The target is a SlyB protein from Bacteroidota. Its binding site is a helical, largely polar surface rich in charged side chains.

Target sequence: MKHSKAFLIASLLIFYASSVFSQKYKTASDTVKLNEEYVSVSNDIAELTSKLTIAKNNMPGYQTKAGDANSDAQSSANASSKQASRATNGDIGDAKNAKKKANKAYSNAQDARDAGNKVKRQDKKIADLNSQLEKKQARLRELDDMKLAIVNKSL

The binder is an 88-residue minibinder that faces the site with helices 2 and 3.

Starting sequence: SEISAKELYRRITEALKEIIEALKKGEDDVVIALDQKANPLFDEADAGDWSEESKERFERLEDIKRAIWRAWREKNPEELEKLMKELD

Folding the sequences together gives this model.
Amino acid sequence: MKHSKAFLIASLLIFYASSVFSQKYKTASDTVKLNEEYVSVSNDIAELTSKLTIAKNNMPGYQTKAGDANSDAQSSANASSKQASRATNGDIGDAKNAKKKANKAYSNAQDARDAGNKVKRQDKKIADLNSQLEKKQARLRELDDMKLAIVNKSL
Amino acid sequence: SEISAKELYRRITEALKEIIEALKKGEDDVVIALDQKANPLFDEADAGDWSEESKERFERLEDIKRAIWRAWREKNPEELEKLMKELD
Repeated sequence: MKHSKAFLIASLLIFYASSVFSQKYKTASDTVKLNEEYVSVSNDIAELTSKLTIAKNNMPGYQTKAGDANSDAQSSANASSKQASRATNGDIGDAKNAKKKANKAYSNAQDARDAGNKVKRQDKKIADLNSQLEKKQARLRELDDMKLAIVNKSL
Repeated sequence: SEISAKELYRRITEALKEIIEALKKGEDDVVIALDQKANPLFDEADAGDWSEESKERFERLEDIKRAIWRAWREKNPEELEKLMKELD
């Protein structure tokens, strides 16, 4: 019987902690767990910041390669169009050249598509890392607020 | 979707092998058709919510696709054989 009342009291404290502003740490007895999460979140922020810096530093290279691929696609499309016009004269040599230029234009167009997709993926990666970083920074501020609240209660 | 990252990786790998085989045979119209058939697989690899490890593996397959296009433009059959081995 005595353990049943202690279990009910502990259950109500857990429920209360769960229901108040998502505040996980409320009293001085929570300080060790608060500090453990603070360190974990701080390490996550450092890791995300490093990944974000690397991703941003890599972006100019991807953009340059996409620009070069787009230029090659445009040049080969223009050459293909000119050769297609010559092929309407019925010359078999012109028809063979038109096929070669069409194949090169296709290959360059697909290379430009793939290079452009790499830029889009990098941009999404940067956006996702920013979003994750913002969430961790917000959590760190919440932990700071909890720490201050605990200190103020002890005054 | 029901398709796993492992199954998608396998399907893209097979699609690239088919493209290399068609290139070795000089079947240019087949190459283009196979590439267009493969596009939805690469679109799913780009759009899906994959782990970082899976995203890196899919990006490596796209780098191989770009190398296949370069080998085609340069008429380099030795590079095509190298890329086939990399897909294994």

The site runs from K99 to D128, so residue numbers in that range always belong to the target. Changes always refer to the binder. All structures and binding outcomes here are computed, not measured. Each variant is compared with the working design, the best so far, which is initially the starting sequence.

## Variant 1: A33E and E62A

With A33E and E62A, predicted binding worsens. On helix 2, A33 has no stable target contact. On helix 3, E62 forms a salt bridge with R121 but lies against the like-charged D114. The variant cannot be placed reliably on the target, so neither change can be singled out, and both are dropped.

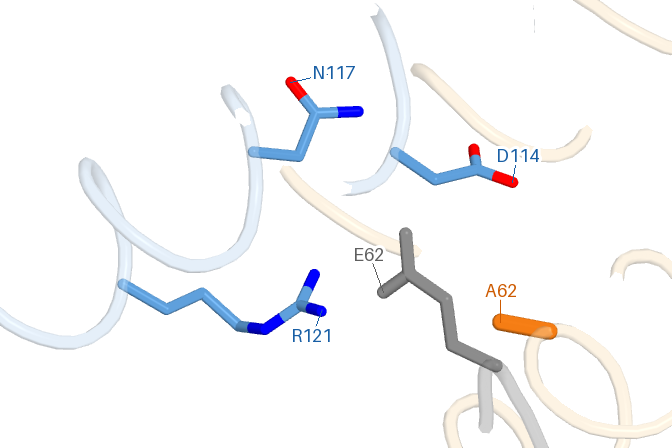
E62A near target D114, N117 and R121, with the old side chain in gray, the new one in orange and target residues in blue. Each close-up shows one of several predicted models, with close polar atoms joined by dashes; the text counts only contacts that most of the models share.

## Variant 2: I32L and R73S

For I32L and R73S, modelled binding deteriorates relative to the working design. I32 on helix 2 rests against Y106, while R73 on helix 3 hydrogen-bonds to S107 and pairs with D111. Serine is short and uncharged, so it cannot replace that salt bridge, and leucine's different branching may fit Y106 less well. Both explanations are tentative because the new binding geometry is uncertain.

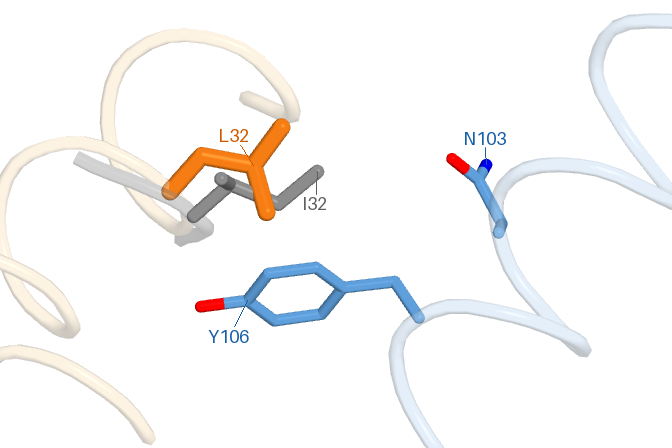
I32L with target N103 and Y106, the variant overlaid on the earlier design's pose.

## Variant 3: D28N and D35E

D28N with D35E gives a loss of predicted affinity. Both helix 2 aspartates make hydrogen bonds, D28 to N103 and D35 to Y106. Removing the charge from one and lengthening the other could disturb these bonds, but no dependable model of the complex is available to show it.

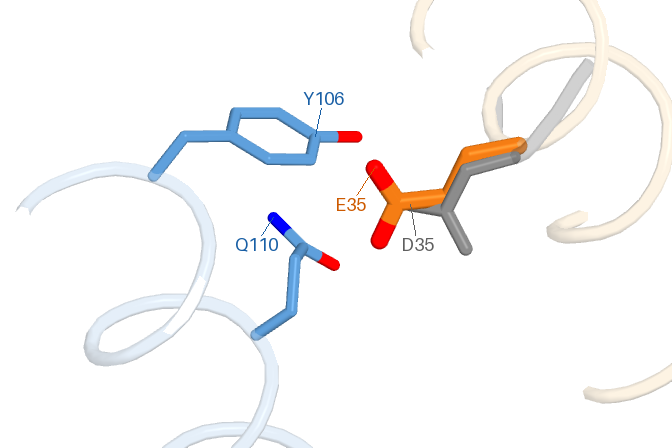
D35E with target Y106 and Q110, superimposed on the earlier design's pose.

## Variant 4: W69Q

Bearing W69Q, the binder is expected to bind less strongly. W69 on helix 3 lies against Y106 and Q110, whereas the variant's placement is unresolved. Glutamine probably cannot replace the broad, flat packing surface of the indole ring. The starting sequence remains the working design.

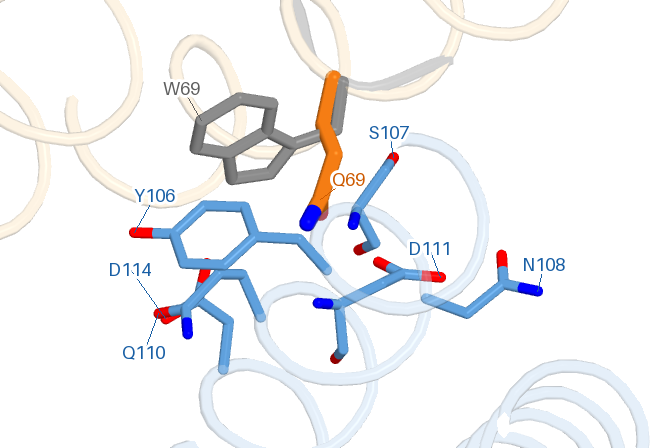
W69Q overlaid on the earlier design's pose, with target residues including Y106, S107 and Q110.

## Variant 5: R66M and R70K

If R66M and R70K are introduced, the prediction is improved binding. Both lie on helix 3. R66 pairs with D111 and contacts D114 and A115; M66 gives up the salt bridge and settles against D114 and K118. Elsewhere, binder N39 gains a hydrogen bond to Q110, and E59 gains packing against R121.

A flexible, neutral methionine may suit the neighbourhood of the positive K118 better than arginine does. Position 70 has no lasting target contact before or after, but its contribution cannot be separated. Both changes enter the working design.

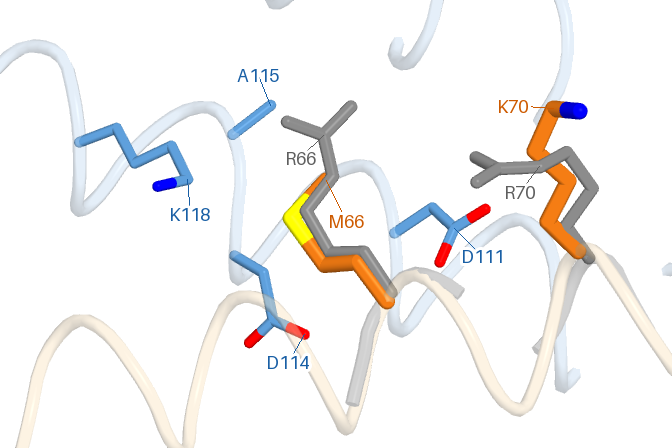
R66M and R70K with target D111, D114, A115 and K118.

## Variant 6: Q36M

The consequence of Q36M is poorer predicted binding. Q36 on helix 2 sits against Y106, while methionine only grazes it. A more hydrophobic side chain apparently offers little beside an aromatic ring unless it actually packs there.

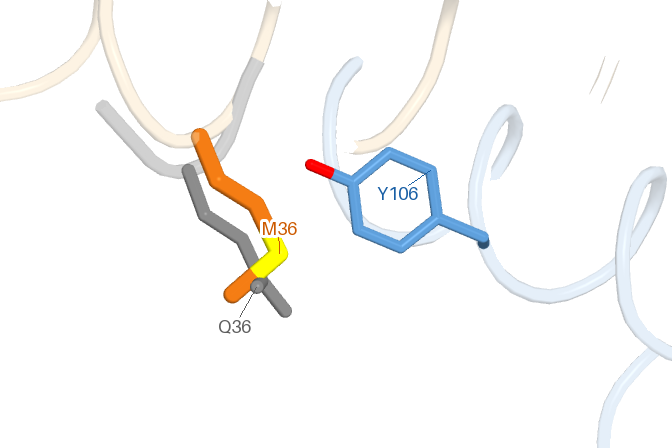
Q36M beside target Y106.

## Variant 7: D35Q and N39E

For D35Q and N39E, computed binding falls below that of the working design. Q35 still lies against Y106, but its hydrogen bond shifts to Q110. One helical turn along, E39 keeps the bond to Q110 and trades asparagine's hydrogen bond and packing with R113 for a salt bridge.

Binder K65 also ceases to crowd the like-charged R113. These apparent electrostatic gains may be too small to offset the lost bond to Y106 or the lost packing.

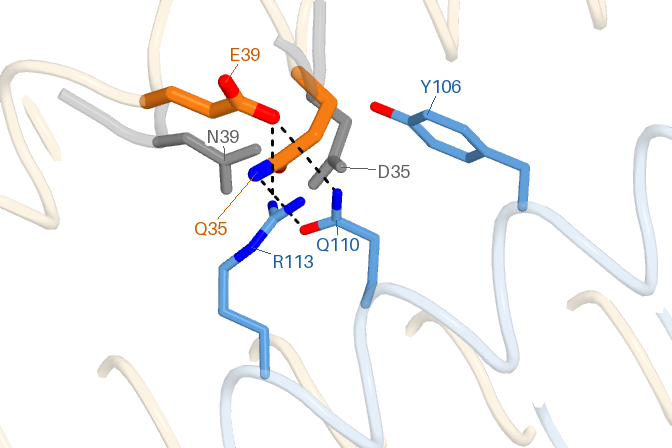
N39E and D35Q with target Y106, Q110 and R113.

## Variant 8: E59D and R73S

E59D with R73S lowers predicted affinity. On helix 3, the shorter D59 forms salt bridges with K118 and R121 but loses glutamate's packing against R121. S73 merely brushes K104, giving up arginine's links to S107 and D111.

New contacts from E62 to R121 and from W69 to D114 do not rescue the variant. Both variants containing R73S fare worse, which suggests that arginine's reach and charge matter, although neither isolates the change.

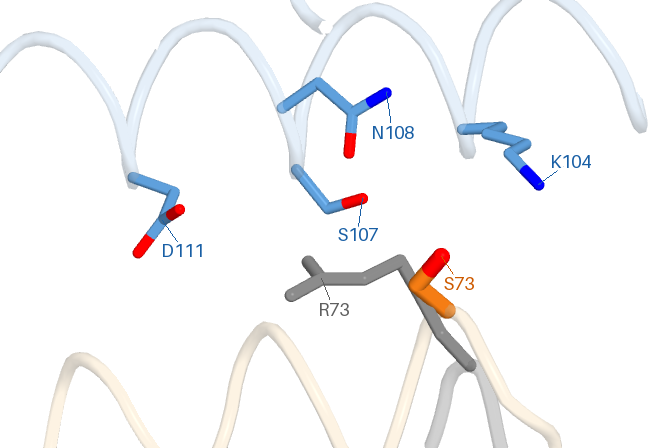
R73S with target K104, S107, N108 and D111.

## Variant 9: I32V and D35E

Carrying I32V and D35E, the binder is predicted to bind far less strongly. I32 and D35 both press against Y106, and D35 also hydrogen-bonds to it. Shortening one while lengthening the other plausibly spoils the fit around the tyrosine, though the modelled complex is too uncertain to confirm this.

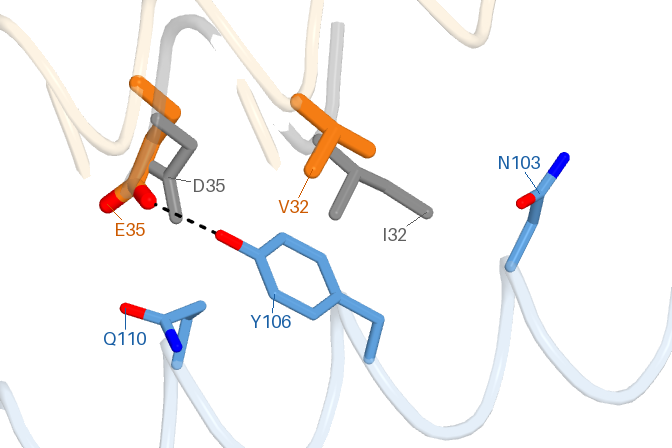
D35E and I32V with target N103, Y106 and Q110.

## Variant 10: D43I and D46E

If D43I and D46E are made on helix 2, modelled binding is impaired. E46 preserves the salt bridge to R121, but I43 loses the one to R113 and finds no stable partner. Binder N39 also loses its bond to Q110 and its packing against R113. A weaker hold around R113 is the likeliest explanation.

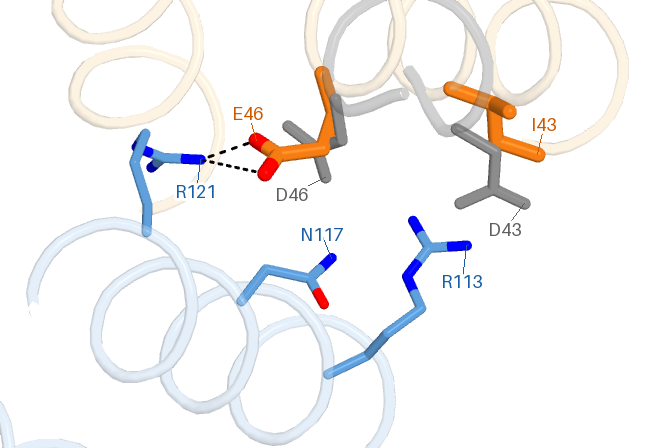
D46E and D43I with target R113, N117 and R121.

## Variant 11: E62A

With E62A alone, predicted binding improves. Alanine gives up the salt bridge to R121, which it scarcely reaches, but removes a negative charge from beside D114. Other binder acids adjust: D46 now packs against R121, while E59 loses that packing and adds a salt bridge to K118.

Relieving repulsion seems to be worth more than a bridge to an arginine that has other partners. The loss in variant 1 may therefore reflect A33E or the earlier background, which still had R66 and R70. E62A joins the working design.

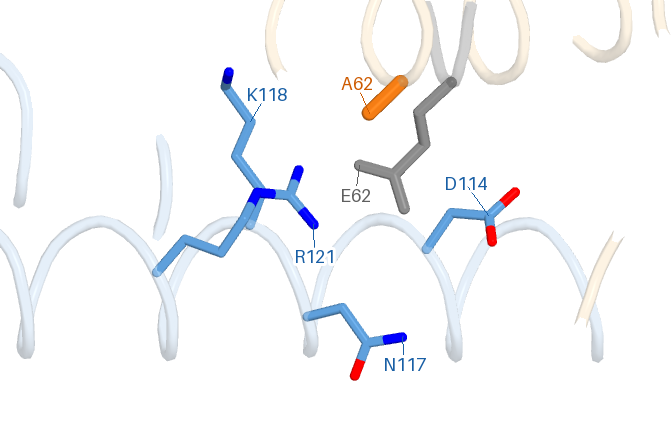
E62A with target D114, N117, K118 and R121.

## Variant 12: V31A and D49K

For V31A and D49K, computed binding improves on the working design. Neither position 31 on helix 2 nor position 49 in a loop holds a target contact, before or after. Elsewhere, I32 gains packing against N103 as D28 lets go of it, R73 gains a hydrogen bond to N108, and K65 is no longer close to R113.

The effect appears indirect, and the contacts do not reveal which change causes it. Both are carried forward.

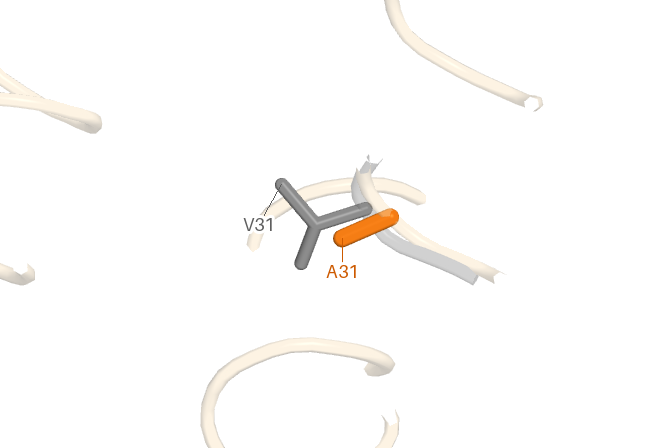
V31A, with no target residue near enough to be drawn.

## Variant 13: K55H and W72Q

K55H with W72Q, both on helix 3, brings a loss of predicted affinity. K55 only skims D128, whereas W72 covers N103, K104 and S107. Neither replacement keeps a stable contact.

The contacts of W69 with S107 and of R73 with N108 also disappear, although binder E52 gains a salt bridge to target K51. Losing the large tryptophan surface is probably the main cost.

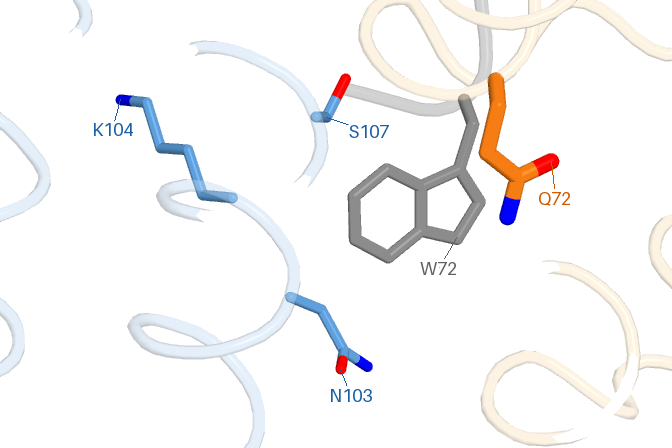
W72Q with target N103, K104 and S107.

## Variant 14: E59Q

Bearing E59Q, the binder is expected to bind far more weakly. E59 forms salt bridges with K118 and R121. Glutamine still reaches both, lying against K118 and hydrogen-bonding to R121. Because the two side chains are nearly the same size, the large loss points to the negative charge itself.

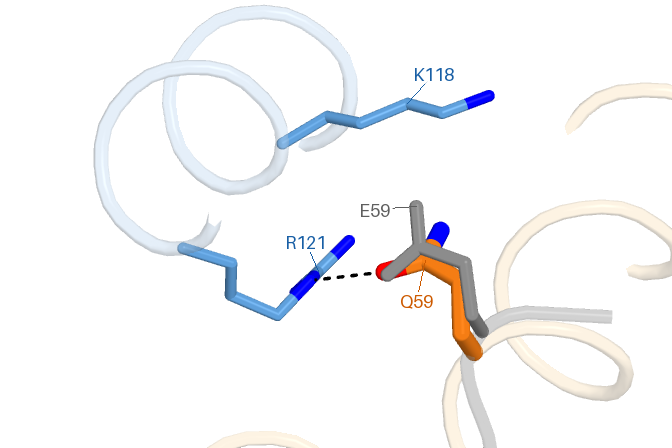
E59Q with target K118 and R121.

## Variant 15: I32M and Q36W

If I32M and Q36W are introduced, the prediction is weaker binding. M32 retains packing against N103 and Y106, and both new residues make backbone-mediated hydrogen bonds with Y106, but the packing of Q36 against that ring is lost.

Although M66 gains contact with A115, K65 again approaches R113 and R73 loses its bond to N108. The added bulk may shift the binder slightly out of position.

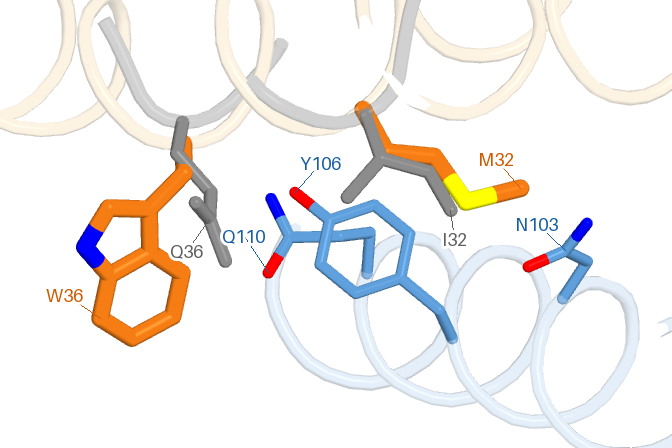
I32M and Q36W with target N103, Y106 and Q110.

## Variant 16: D35N and E59Q

The consequence of D35N and E59Q is much worse predicted binding. N35 hydrogen-bonds to Y106 and Q110 but no longer packs against the tyrosine, and K65 moves near R113. Q59 again replaces the salt bridges to K118 and R121 with neutral contacts. Since E59Q alone produces a large loss, the effect of D35N remains unclear.

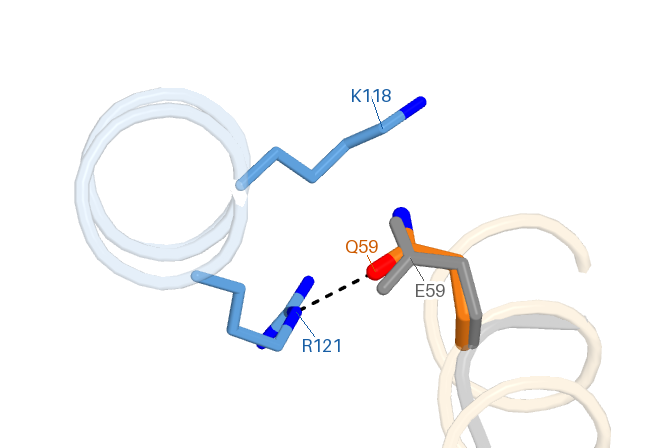
E59Q beside target K118 and R121.

## Variant 17: Q36L and M66K

Q36L with M66K gives a large drop in predicted affinity. In the working design, Q36 rests on Y106 and M66 on D114; the variant has no well-defined placement. Leucine may fit the tyrosine poorly, as methionine does in variant 6, while lysine restores the positive charge removed by R66M. Either or both could be responsible.

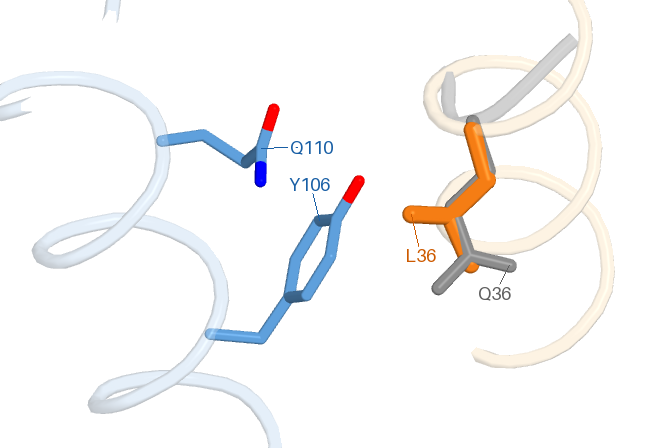
Q36L with target Y106 and Q110, the variant overlaid on the earlier design's pose.

## What the target wants from a binder

The best design overall is variant 12, which carries V31A, D49K, E62A, R66M and R70K. Its predicted binding is far better than that of the starting sequence, and its interface is modelled with confidence.

Final sequence: SEISAKELYRRITEALKEIIEALKKGEDDVAIALDQKANPLFDEADAGKWSEESKERFERLADIKMAIWKAWREKNPEELEKLMKELD

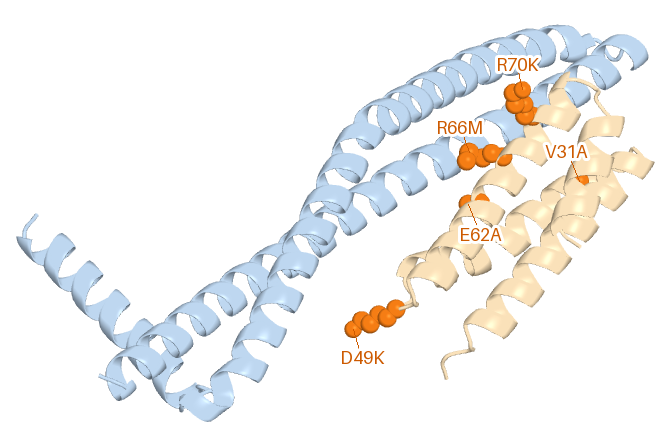
The whole final complex, with the target in pale blue, the binder in pale orange and side chains that differ from the start as orange spheres.

The predictions favor binder acids opposite the target's basic residues: D29 for K99, D43 for R113, D46 for R121 and D63 for K118. The clearest case is E59, whose charge serves both K118 and R121. Around target D114, they favor a small neutral residue at 62 and methionine at 66, with K65 supplying the salt bridge.

On helix 2, the preferred setting for target Y106 is I32, D35 and Q36, with N39 hydrogen-bonding to Q110 and R113. On helix 3, W69 and W72 provide broad aromatic surfaces around S107, and the long, positive R73 reaches S107, N108 and D111.

The predictions argue against neutralizing E59, placing an acid at 62, replacing either tryptophan with glutamine, stripping the charge from 43 or 73, or reshaping the side chains around Y106. Single changes support the preferences at 36, 59, 62 and 69; the rest are inferred from paired changes or modelled contacts.